A phenylalanine sits near the end of a helix, just before a short loop, with a tyrosine and several glutamates for company. This is our site, on an HPt domain-containing protein from Psychrosphaera, and our binder is a nanobody. Structures and binding effects here are all computed, never measured, so they may be mistaken.

The target sequence: MKSTKFIDISELEDIFGEMDNSETCETVESLQADFILKLSVLTNCVEQNDISTFKLNAHSLKSNCCYLGATELNQNSYQLELTTSFKDDNFSSNWATFKNTFDSTMSEIQETIEQLK

The starting nanobody: QVQLQESGGGLVQAGGSLRLSCAASGSKIKLYNMGWYRQAPGKQRELVAHSAFLEDPTYADSVKGRFTISRDNAKNTVYLQMNSLKPEDTAVYYCNANRLFAPSSEGNYWGQGTQVTVSS

Structure prediction before any mutation:
């Protein structure tokens, strides 16, 4: 068994109880799709200067990270949730950090899906 | 994907009770948000009761205190206990399952419905 840096899917059994590979795979795939959608929505919000929708979606992503034990992405999403202006230097740094962590997290999610199949 | 089959509907006098069942197959209900909806003739389908993962159930105002949604994960079944029934509760009742974490346009499943008729 390999300890991974960006996700820990043992959190699913802590939350849902015992899960077989099919149930686990279905759940991880659903979270993968949710994360992809959230990145698209967040990106559009930055382009459209929609801080309110951005914060709601950052909050939702933060919450869903918990199901995969995605602690770093959870913390990055929390920092995005605190955004008050897309023009702030803190936002630019937070956004870049978030995207890097997001990419790494998604790579591990995809590897995990492939292992469960 | 999950398949849903409702049962337990029927004719009942006002003040009576019914328990609706929604048996699921093809997937486990623990991975879904579950709900009961109803549609009376000529009206839009409306939410009656909703059981979201890790949240307290929610209910339409018109049924609060009278209806209770519950789950039995071992039987892969969701229930709607309906007490103190009124003629206004007459409708086709539908079970709904929405897969946890699915994008808003996917993972939404419905049963065929069961008729509840409440006579005065």
């Amino acid at each position: 068994m390999k300890s991974t840096k960006f996700i820990d899917i043992s959190e699913l059994e802590d939350i849902f109880g015992e899960m077989d590979n099919s149930e686990t795979c279905e759940t991880v795939e659903s979270l993968q799709a949710d994360f992809i959608l959230k990145l698209s929505v967040l990106t559009n919000c930055v382009e459209q200067n929609d801080i309110s929708t951005f914060k709601l979606n950052a909050h939702s992503l933060k919450s869903n990270c918990c199901y995969l034990g995605a602690t770093e992405l959870n913390q990055n999403s929390y920092q995005l949730e605190l955004t008050t202006s897309f023009k702030d230097d803190n936002f630019s740094s937070n956004w870049a950090t978030f995207k890097n962590t997001f990419d790494s997290t998604m790579s591990e999610i995809q590897e995990t899906i492939e292992q469960l199949k | 994907q999950v398949q849903l089959q409702e049962s337990g509907g029927g004719l009942v006098q006002a003040g009576g009770s019914l328990r609706l069942s929604c048996a699921a197959s093809g997937s486990k209900i623990k991975l879904y948000n579950m709900g009961w909806y109803r549609q009376a003739p000529g009206k839009q389908r409306e939410l009656v009761a909703h059981s979201a993962f890790l949240e307290d159930p929610t209910y339409a105002d018109s049924v609060k205190g009278r209806f209770t949604i519950s789950r039995d994960n071992a039987k892969n079944t969701v229930y709607l206990q309906m007490n103190s029934l009124k003629p206004e509760d007459t409708a086709v009742y539908y079970c709904n399952a929405n897969r946890l974490f699915a994008p808003s346009s996917e993972g939404n499943y419905w049963g065929q419905g069961t008729q509840v008729t409440v006579s005065s």

Numbering runs sequentially along each chain, with no antibody scheme. That phenylalanine is the target's Phe16, and at the outset all three of the binder's CDR loops touch it. A script makes substitutions in the best design so far, which we call the incumbent, and every substitution is in the binder.

We begin with K30L and F53N. Lys30, in CDR1, hydrogen-bonds to the backbone of the target's Glu18, while Phe53, in CDR2, lies against the target's Ile15, Phe16 and Tyr67. The pair is predicted to impair binding, and the starting design stays. No reliable pose emerges. Losing either a hydrogen-bond donor or an aromatic ring could be responsible.

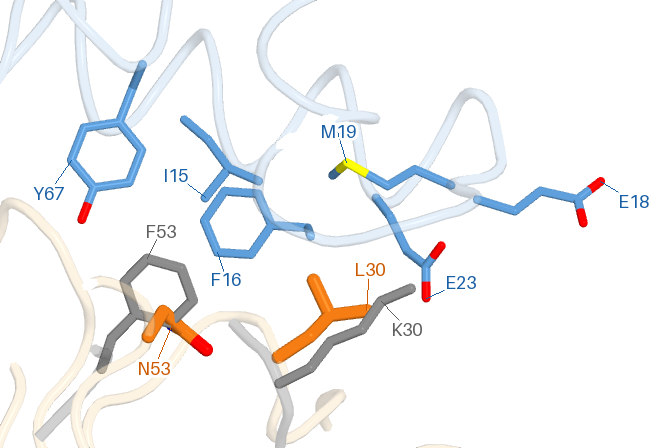
K30L and F53N near target Ile15, Phe16, Glu18 and Tyr67, with old side chains gray, new ones orange and target residues blue, as in all close-ups. Here and below, any dashes link polar atoms that lie close in one sampled model; the discussion ignores those that don't recur across predictions.

The next step combines K30R, at that same backbone contact, with L54Q in CDR2, where leucine grazes the target's Ile15 and Tyr67. Binding is predicted to improve, and both are carried forward. Arg30 hydrogen-bonds to the target backbone at Phe16 and Glu18 and forms a salt bridge with Glu23, while Gln54 only brushes Ile15. In CDR3, Pro103 gains the target's Asp34 and Leu37, and Phe101 loses Asn64. Arginine's broad, charged tip is the likelier cause, though it is not tested alone.

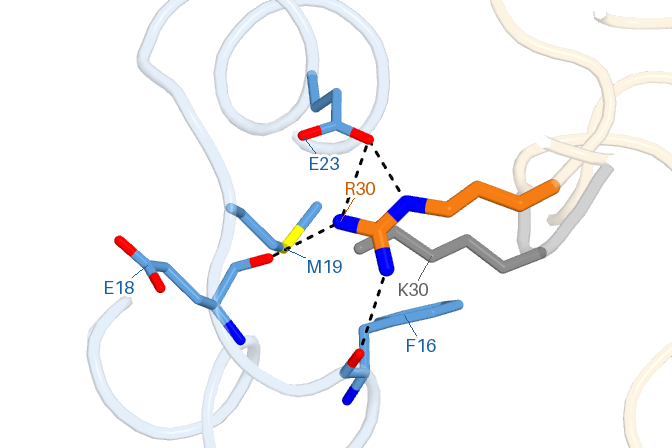
K30R beside target Phe16, Glu18, Met19 and Glu23.

Now L100Y and F101L, in CDR3. Leu100 rests on the target's Phe16, and Phe101 spans its Phe16, Thr27, Ser30, Leu31 and Tyr67. Predicted binding is about the same, so the incumbent stays. Tyr100 keeps Phe16 and adds a hydrogen bond to Tyr67, while Leu101 holds the hydrophobic partners but lets go of Thr27 and Ser30. A gain may be offsetting a loss.

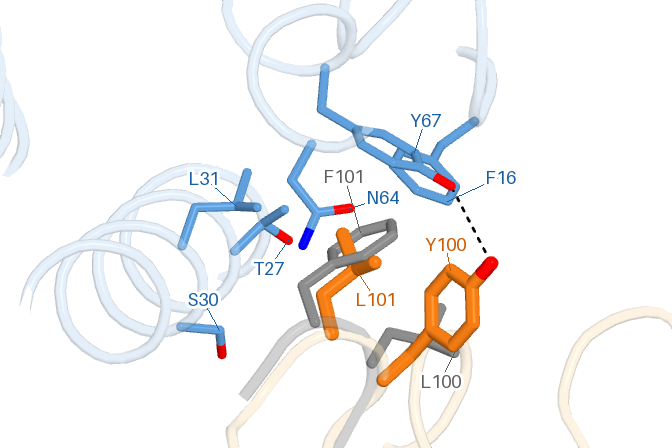
L100Y and F101L with target Phe16, Thr27, Ser30, Leu31 and Tyr67.

R99D changes a CDR3 arginine that lies against the target's Glu26 and Ser30 and makes a salt bridge with the glutamate. This is predicted to impair binding severely, and we discard it. The variant has no dependable pose, probably because one negative charge now faces another.

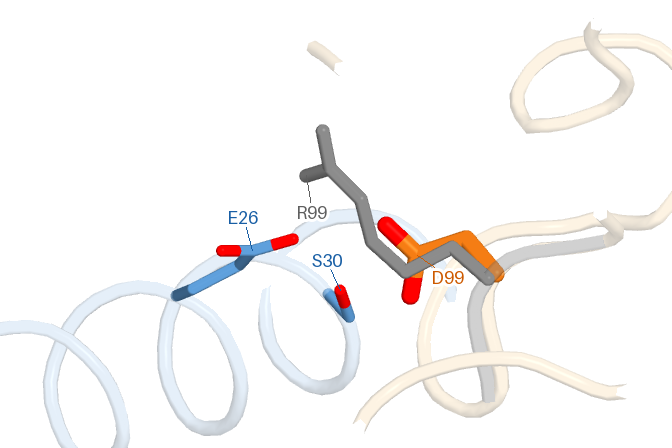
R99D, laid onto the earlier design's pose, near target Glu26 and Ser30.

Then come R30K and F101Q. Arg30 holds the target's backbone and Glu23, and Phe101 covers the patch around the target's Leu31 and Tyr67. Together they are predicted to impair binding greatly, and neither is kept. No convincing complex forms. Since the starting design had a pose with Lys30, suspicion falls mainly on the polar glutamine, though both may contribute.

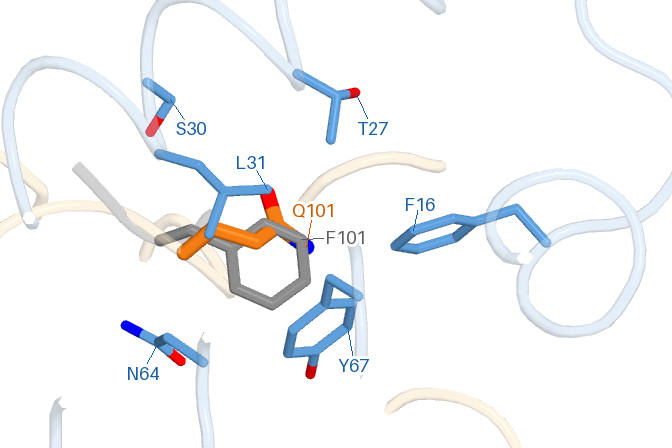
F101Q among target Phe16, Thr27, Ser30, Leu31 and Tyr67.

A102S adds a hydroxyl to a CDR3 alanine that sits against the target's Ser30. The substitution is predicted to impair binding and is dropped. The new serine scarcely reaches Ser30. Perhaps its hydroxyl finds no partner, but the contacts explain little.

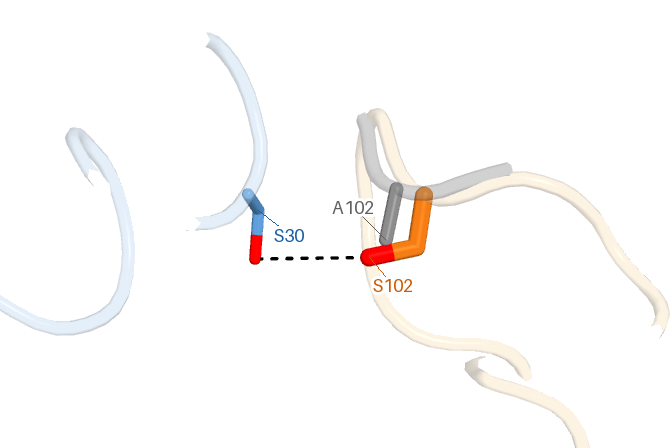
A102S next to target Ser30.

In CDR1 we try R30Y with L31K. Arg30 bridges the target's backbone and Glu23, and the binder's Leu31 also leans on Glu23. The step is predicted to impair binding sharply, so the incumbent stands. No pose can be trusted. Tyrosine cannot reproduce arginine's charged network, and lysine brings a charge close to hydrophobic Phe16; either might do the damage.

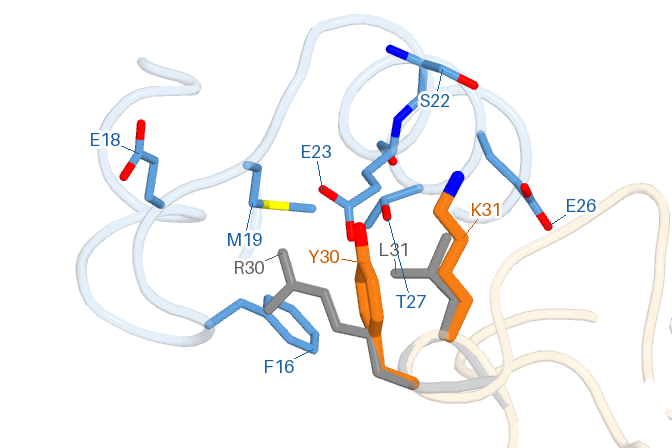
R30Y and L31K, laid onto the earlier design's pose, near target Phe16, Glu18, Met19 and Glu23.

S27K and Q54T follow. The binder's Ser27, in CDR1, hydrogen-bonds to the target's Glu26, and Gln54 skims Ile15. These are predicted to impair binding, and we set them aside. Lys27 does make a salt bridge with Glu26, and Thr54 grazes Tyr67. The binder's Leu31 and Arg99 gain contacts too, but its Tyr32 loses a hydrogen bond to Glu26, and Pro103 leaves the target's Asp34 and Leu37. The rearrangement seems to cost more than it earns.

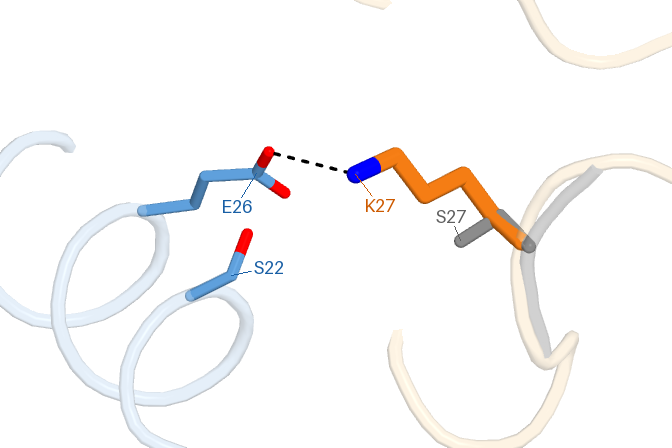
S27K with target Ser22 and Glu26, the old binder laid onto the new pose.

D56P alters a CDR2 aspartate with no lasting hold on the target. Binding is predicted to be essentially unchanged, and we keep the incumbent. Proline makes no steady contact either, so this position probably matters little to the interface.

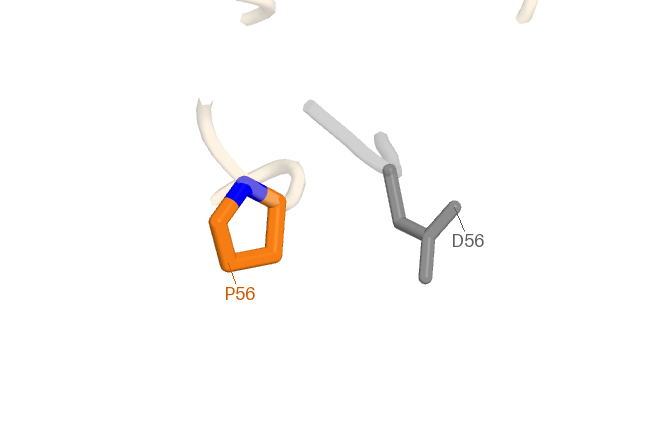
D56P, with no target residue close enough to draw.

Our next step pairs K28N with S105P. Lys28, in CDR1, rests against the target's Glu23, while Ser105, in CDR3, has no regular partner. The two are predicted to improve binding, giving a new incumbent. Asn28 only grazes Glu23, Pro105 stays clear of the target, and the binder's Leu31 picks up Phe16. Proline may stiffen CDR3, or asparagine may let CDR1 settle differently; we cannot separate the two.

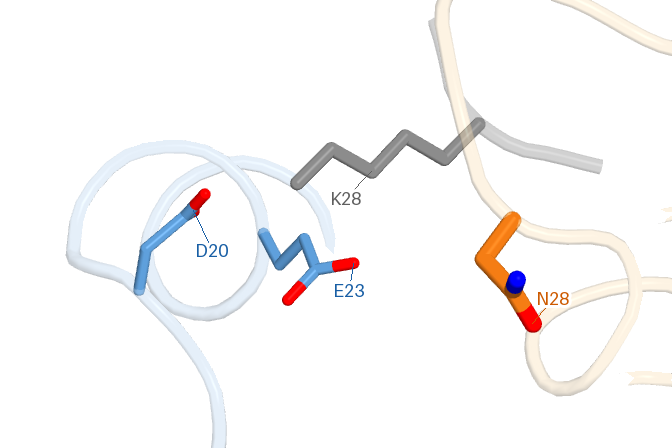
K28N near target Asp20 and Glu23.

L31F stands alone. The binder's Leu31 by now nestles against the target's Phe16, Met19 and Glu23. Phenylalanine is predicted to improve binding, and it joins the incumbent. The ring keeps the same partners, while Arg99 gains packing and a hydrogen bond with the target's Thr27. A larger, flat side chain plausibly fills the space beside Phe16 and Met19 more snugly.

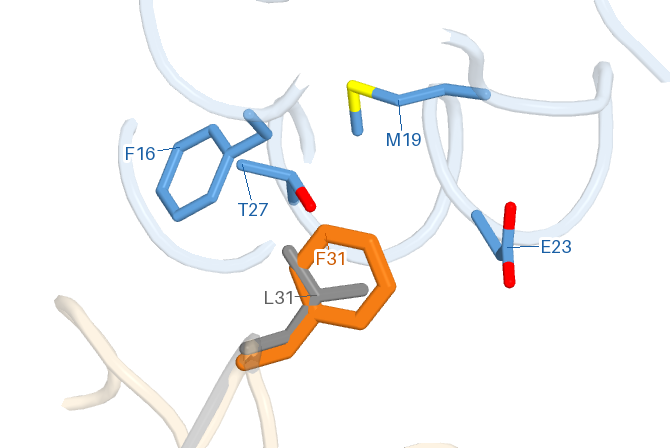
L31F against target Phe16, Met19, Glu23 and Thr27.

With N98K we change a CDR3 asparagine that has no steady target contact. The prediction shows no real change in binding, so it is not adopted. Lysine finds no partner, although Pro103 picks up the target's Leu37. Extra positive charge seems of little use unless it reaches an acidic residue.

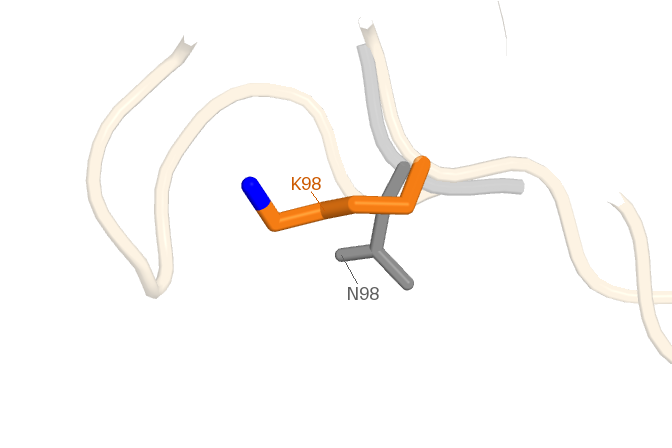
N98K, with no target residue near enough to draw.

R30W puts tryptophan where arginine engages the target's Glu23 and the backbone of Phe16 and Glu18. It is predicted to impair binding drastically and is rejected. No credible pose remains. This time position 30 changes alone, which suggests that a bulky neutral ring cannot replace arginine's charge and hydrogen-bond donors.

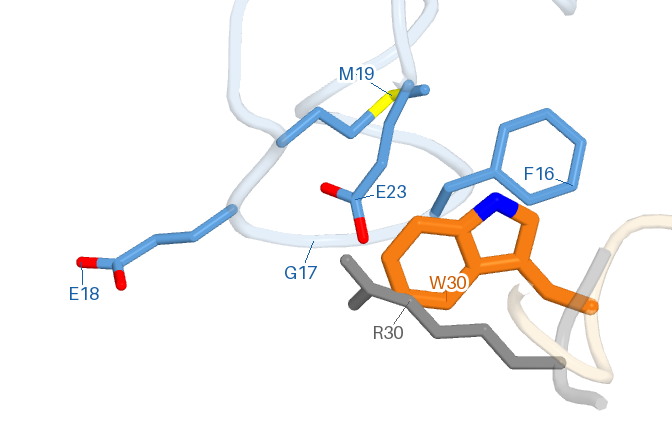
R30W beside target Phe16, Gly17, Glu18, Met19 and Glu23.

Next are M34P in CDR1 and T58I in CDR2, where neither original residue keeps contact with the target. The combination is predicted to impair binding, and the incumbent holds. Neither newcomer engages the target, and Pro103 even gains Leu37, so contacts do not explain this. Proline might disturb the nanobody's fold, but that is a guess.

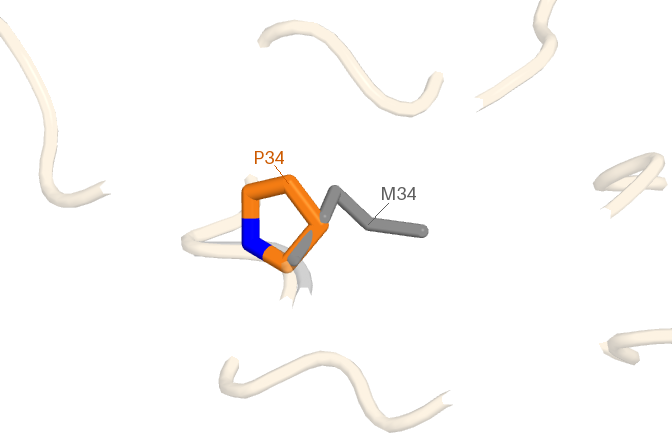
M34P, with no target residue within drawing range.

R99W replaces an arginine that now lies along the target's Glu26 and Thr27, with a salt bridge to the first and a hydrogen bond to the second. This is predicted to impair binding heavily, so arginine stays. Tryptophan touches Glu26 and hydrogen-bonds to the target's Ser30, but the salt bridge and the hold on Thr27 are gone. Taken with the aspartate result, that points to a need for positive charge.

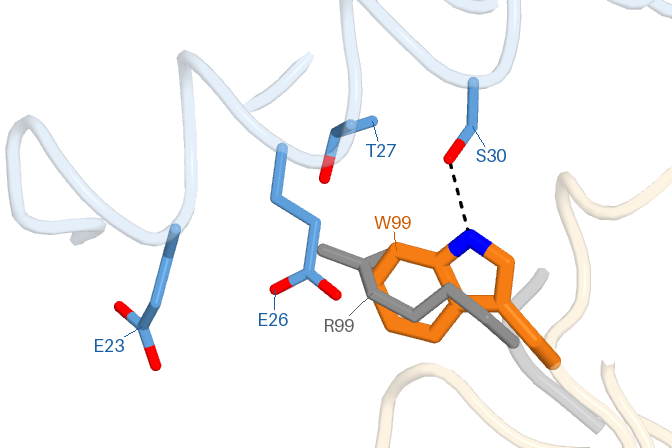
R99W with target Glu23, Glu26, Thr27 and Ser30.

We turn to F101H and A102T. Phe101 occupies its patch among the target's Phe16, Leu31 and Tyr67, while Ala102 now only brushes the target's Ser30. The pair is predicted to impair binding profoundly, and both are abandoned. There is no reliable pose. Histidine may be too polar despite its ring, though threonine could share the blame.

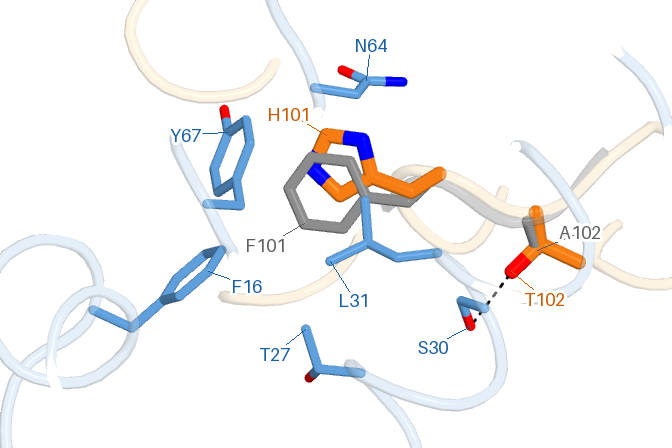
F101H and A102T near target Phe16, Ser30, Leu31 and Tyr67.

A102Y places a large ring at that light contact with the target's Ser30. Predicted binding hardly moves, and alanine is retained. Tyrosine lies against the target's Ser30 and Ala33, and Pro103 gains Leu37. There is apparently room here, but added contact brings no clear benefit.

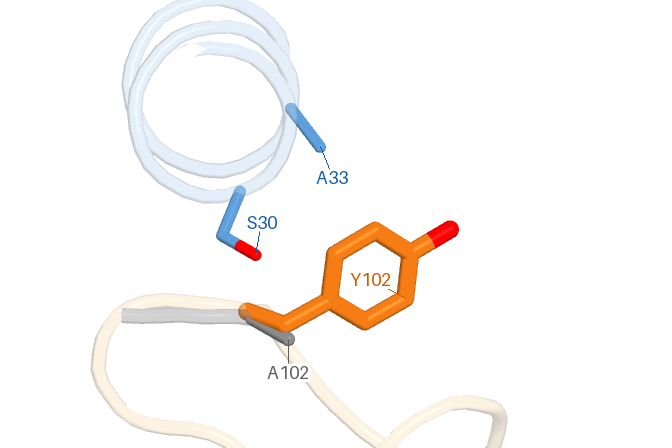
A102Y beside target Ser30 and Ala33.

F101T shrinks the side chain that spans the target's Phe16, Thr27, Ser30, Leu31 and Tyr67. On its own it is predicted to impair binding severely, and phenylalanine remains. Threonine hydrogen-bonds to the target's Ser30 and still meets Leu31 and Tyr67, but misses Phe16 and Thr27. The binder's Phe53 also loses Tyr67, and Arg99 its packing on Thr27. A small polar residue probably leaves this hydrophobic patch underfilled.

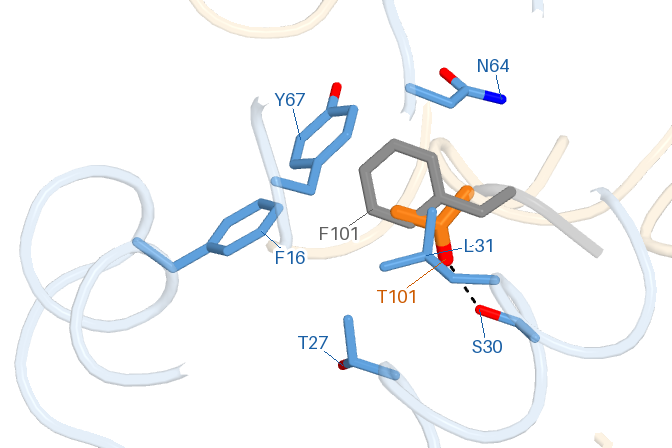
F101T among target Phe16, Thr27, Ser30, Leu31 and Tyr67.

The best design overall is therefore the one reached with L31F, which also carries K28N, K30R, L54Q and S105P. It is predicted to bind far better than the start, with moderate confidence in the modelled interface.

Its sequence: QVQLQESGGGLVQAGGSLRLSCAASGSNIRFYNMGWYRQAPGKQRELVAHSAFQEDPTYADSVKGRFTISRDNAKNTVYLQMNSLKPEDTAVYYCNANRLFAPSPEGNYWGQGTQVTVSS

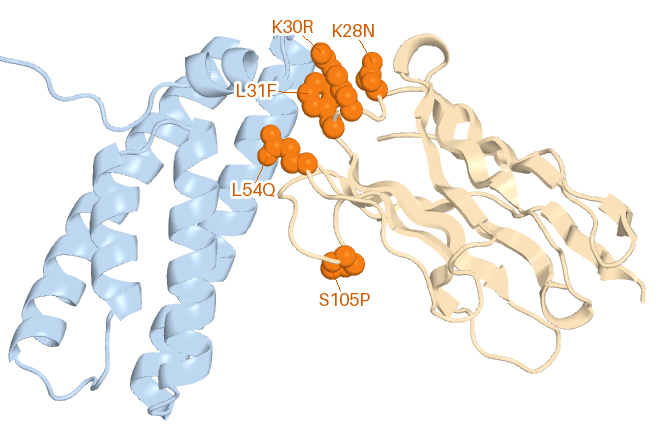
The whole final complex, target pale blue and binder pale orange, with side chains that differ from the start as orange spheres.

So what does this target want? The predictions favor a hydrophobic cluster around its Phe16, supplied by the binder's Phe31, Phe53, Leu100 and Phe101. Phenylalanine is preferred to leucine at binder position 31. Position 101 appears to need a sizeable nonpolar side chain: leucine passes alongside Tyr100, whereas every variant with a polar residue there fares far worse. Positions 53 and 100 are never tested alone, so their requirements are less certain.

Beside that cluster, the predictions favor arginine at binder position 30, for the target's Glu23 and the backbone at Phe16 and Glu18, and at position 99, for its Glu26 and Thr27. At the edge, the binder's Pro103 rests on the target's Ala33 and Asp34. They argue against trading either arginine for a bulky ring, against an acidic residue facing Glu26, and against assuming that any added contact or salt bridge will help.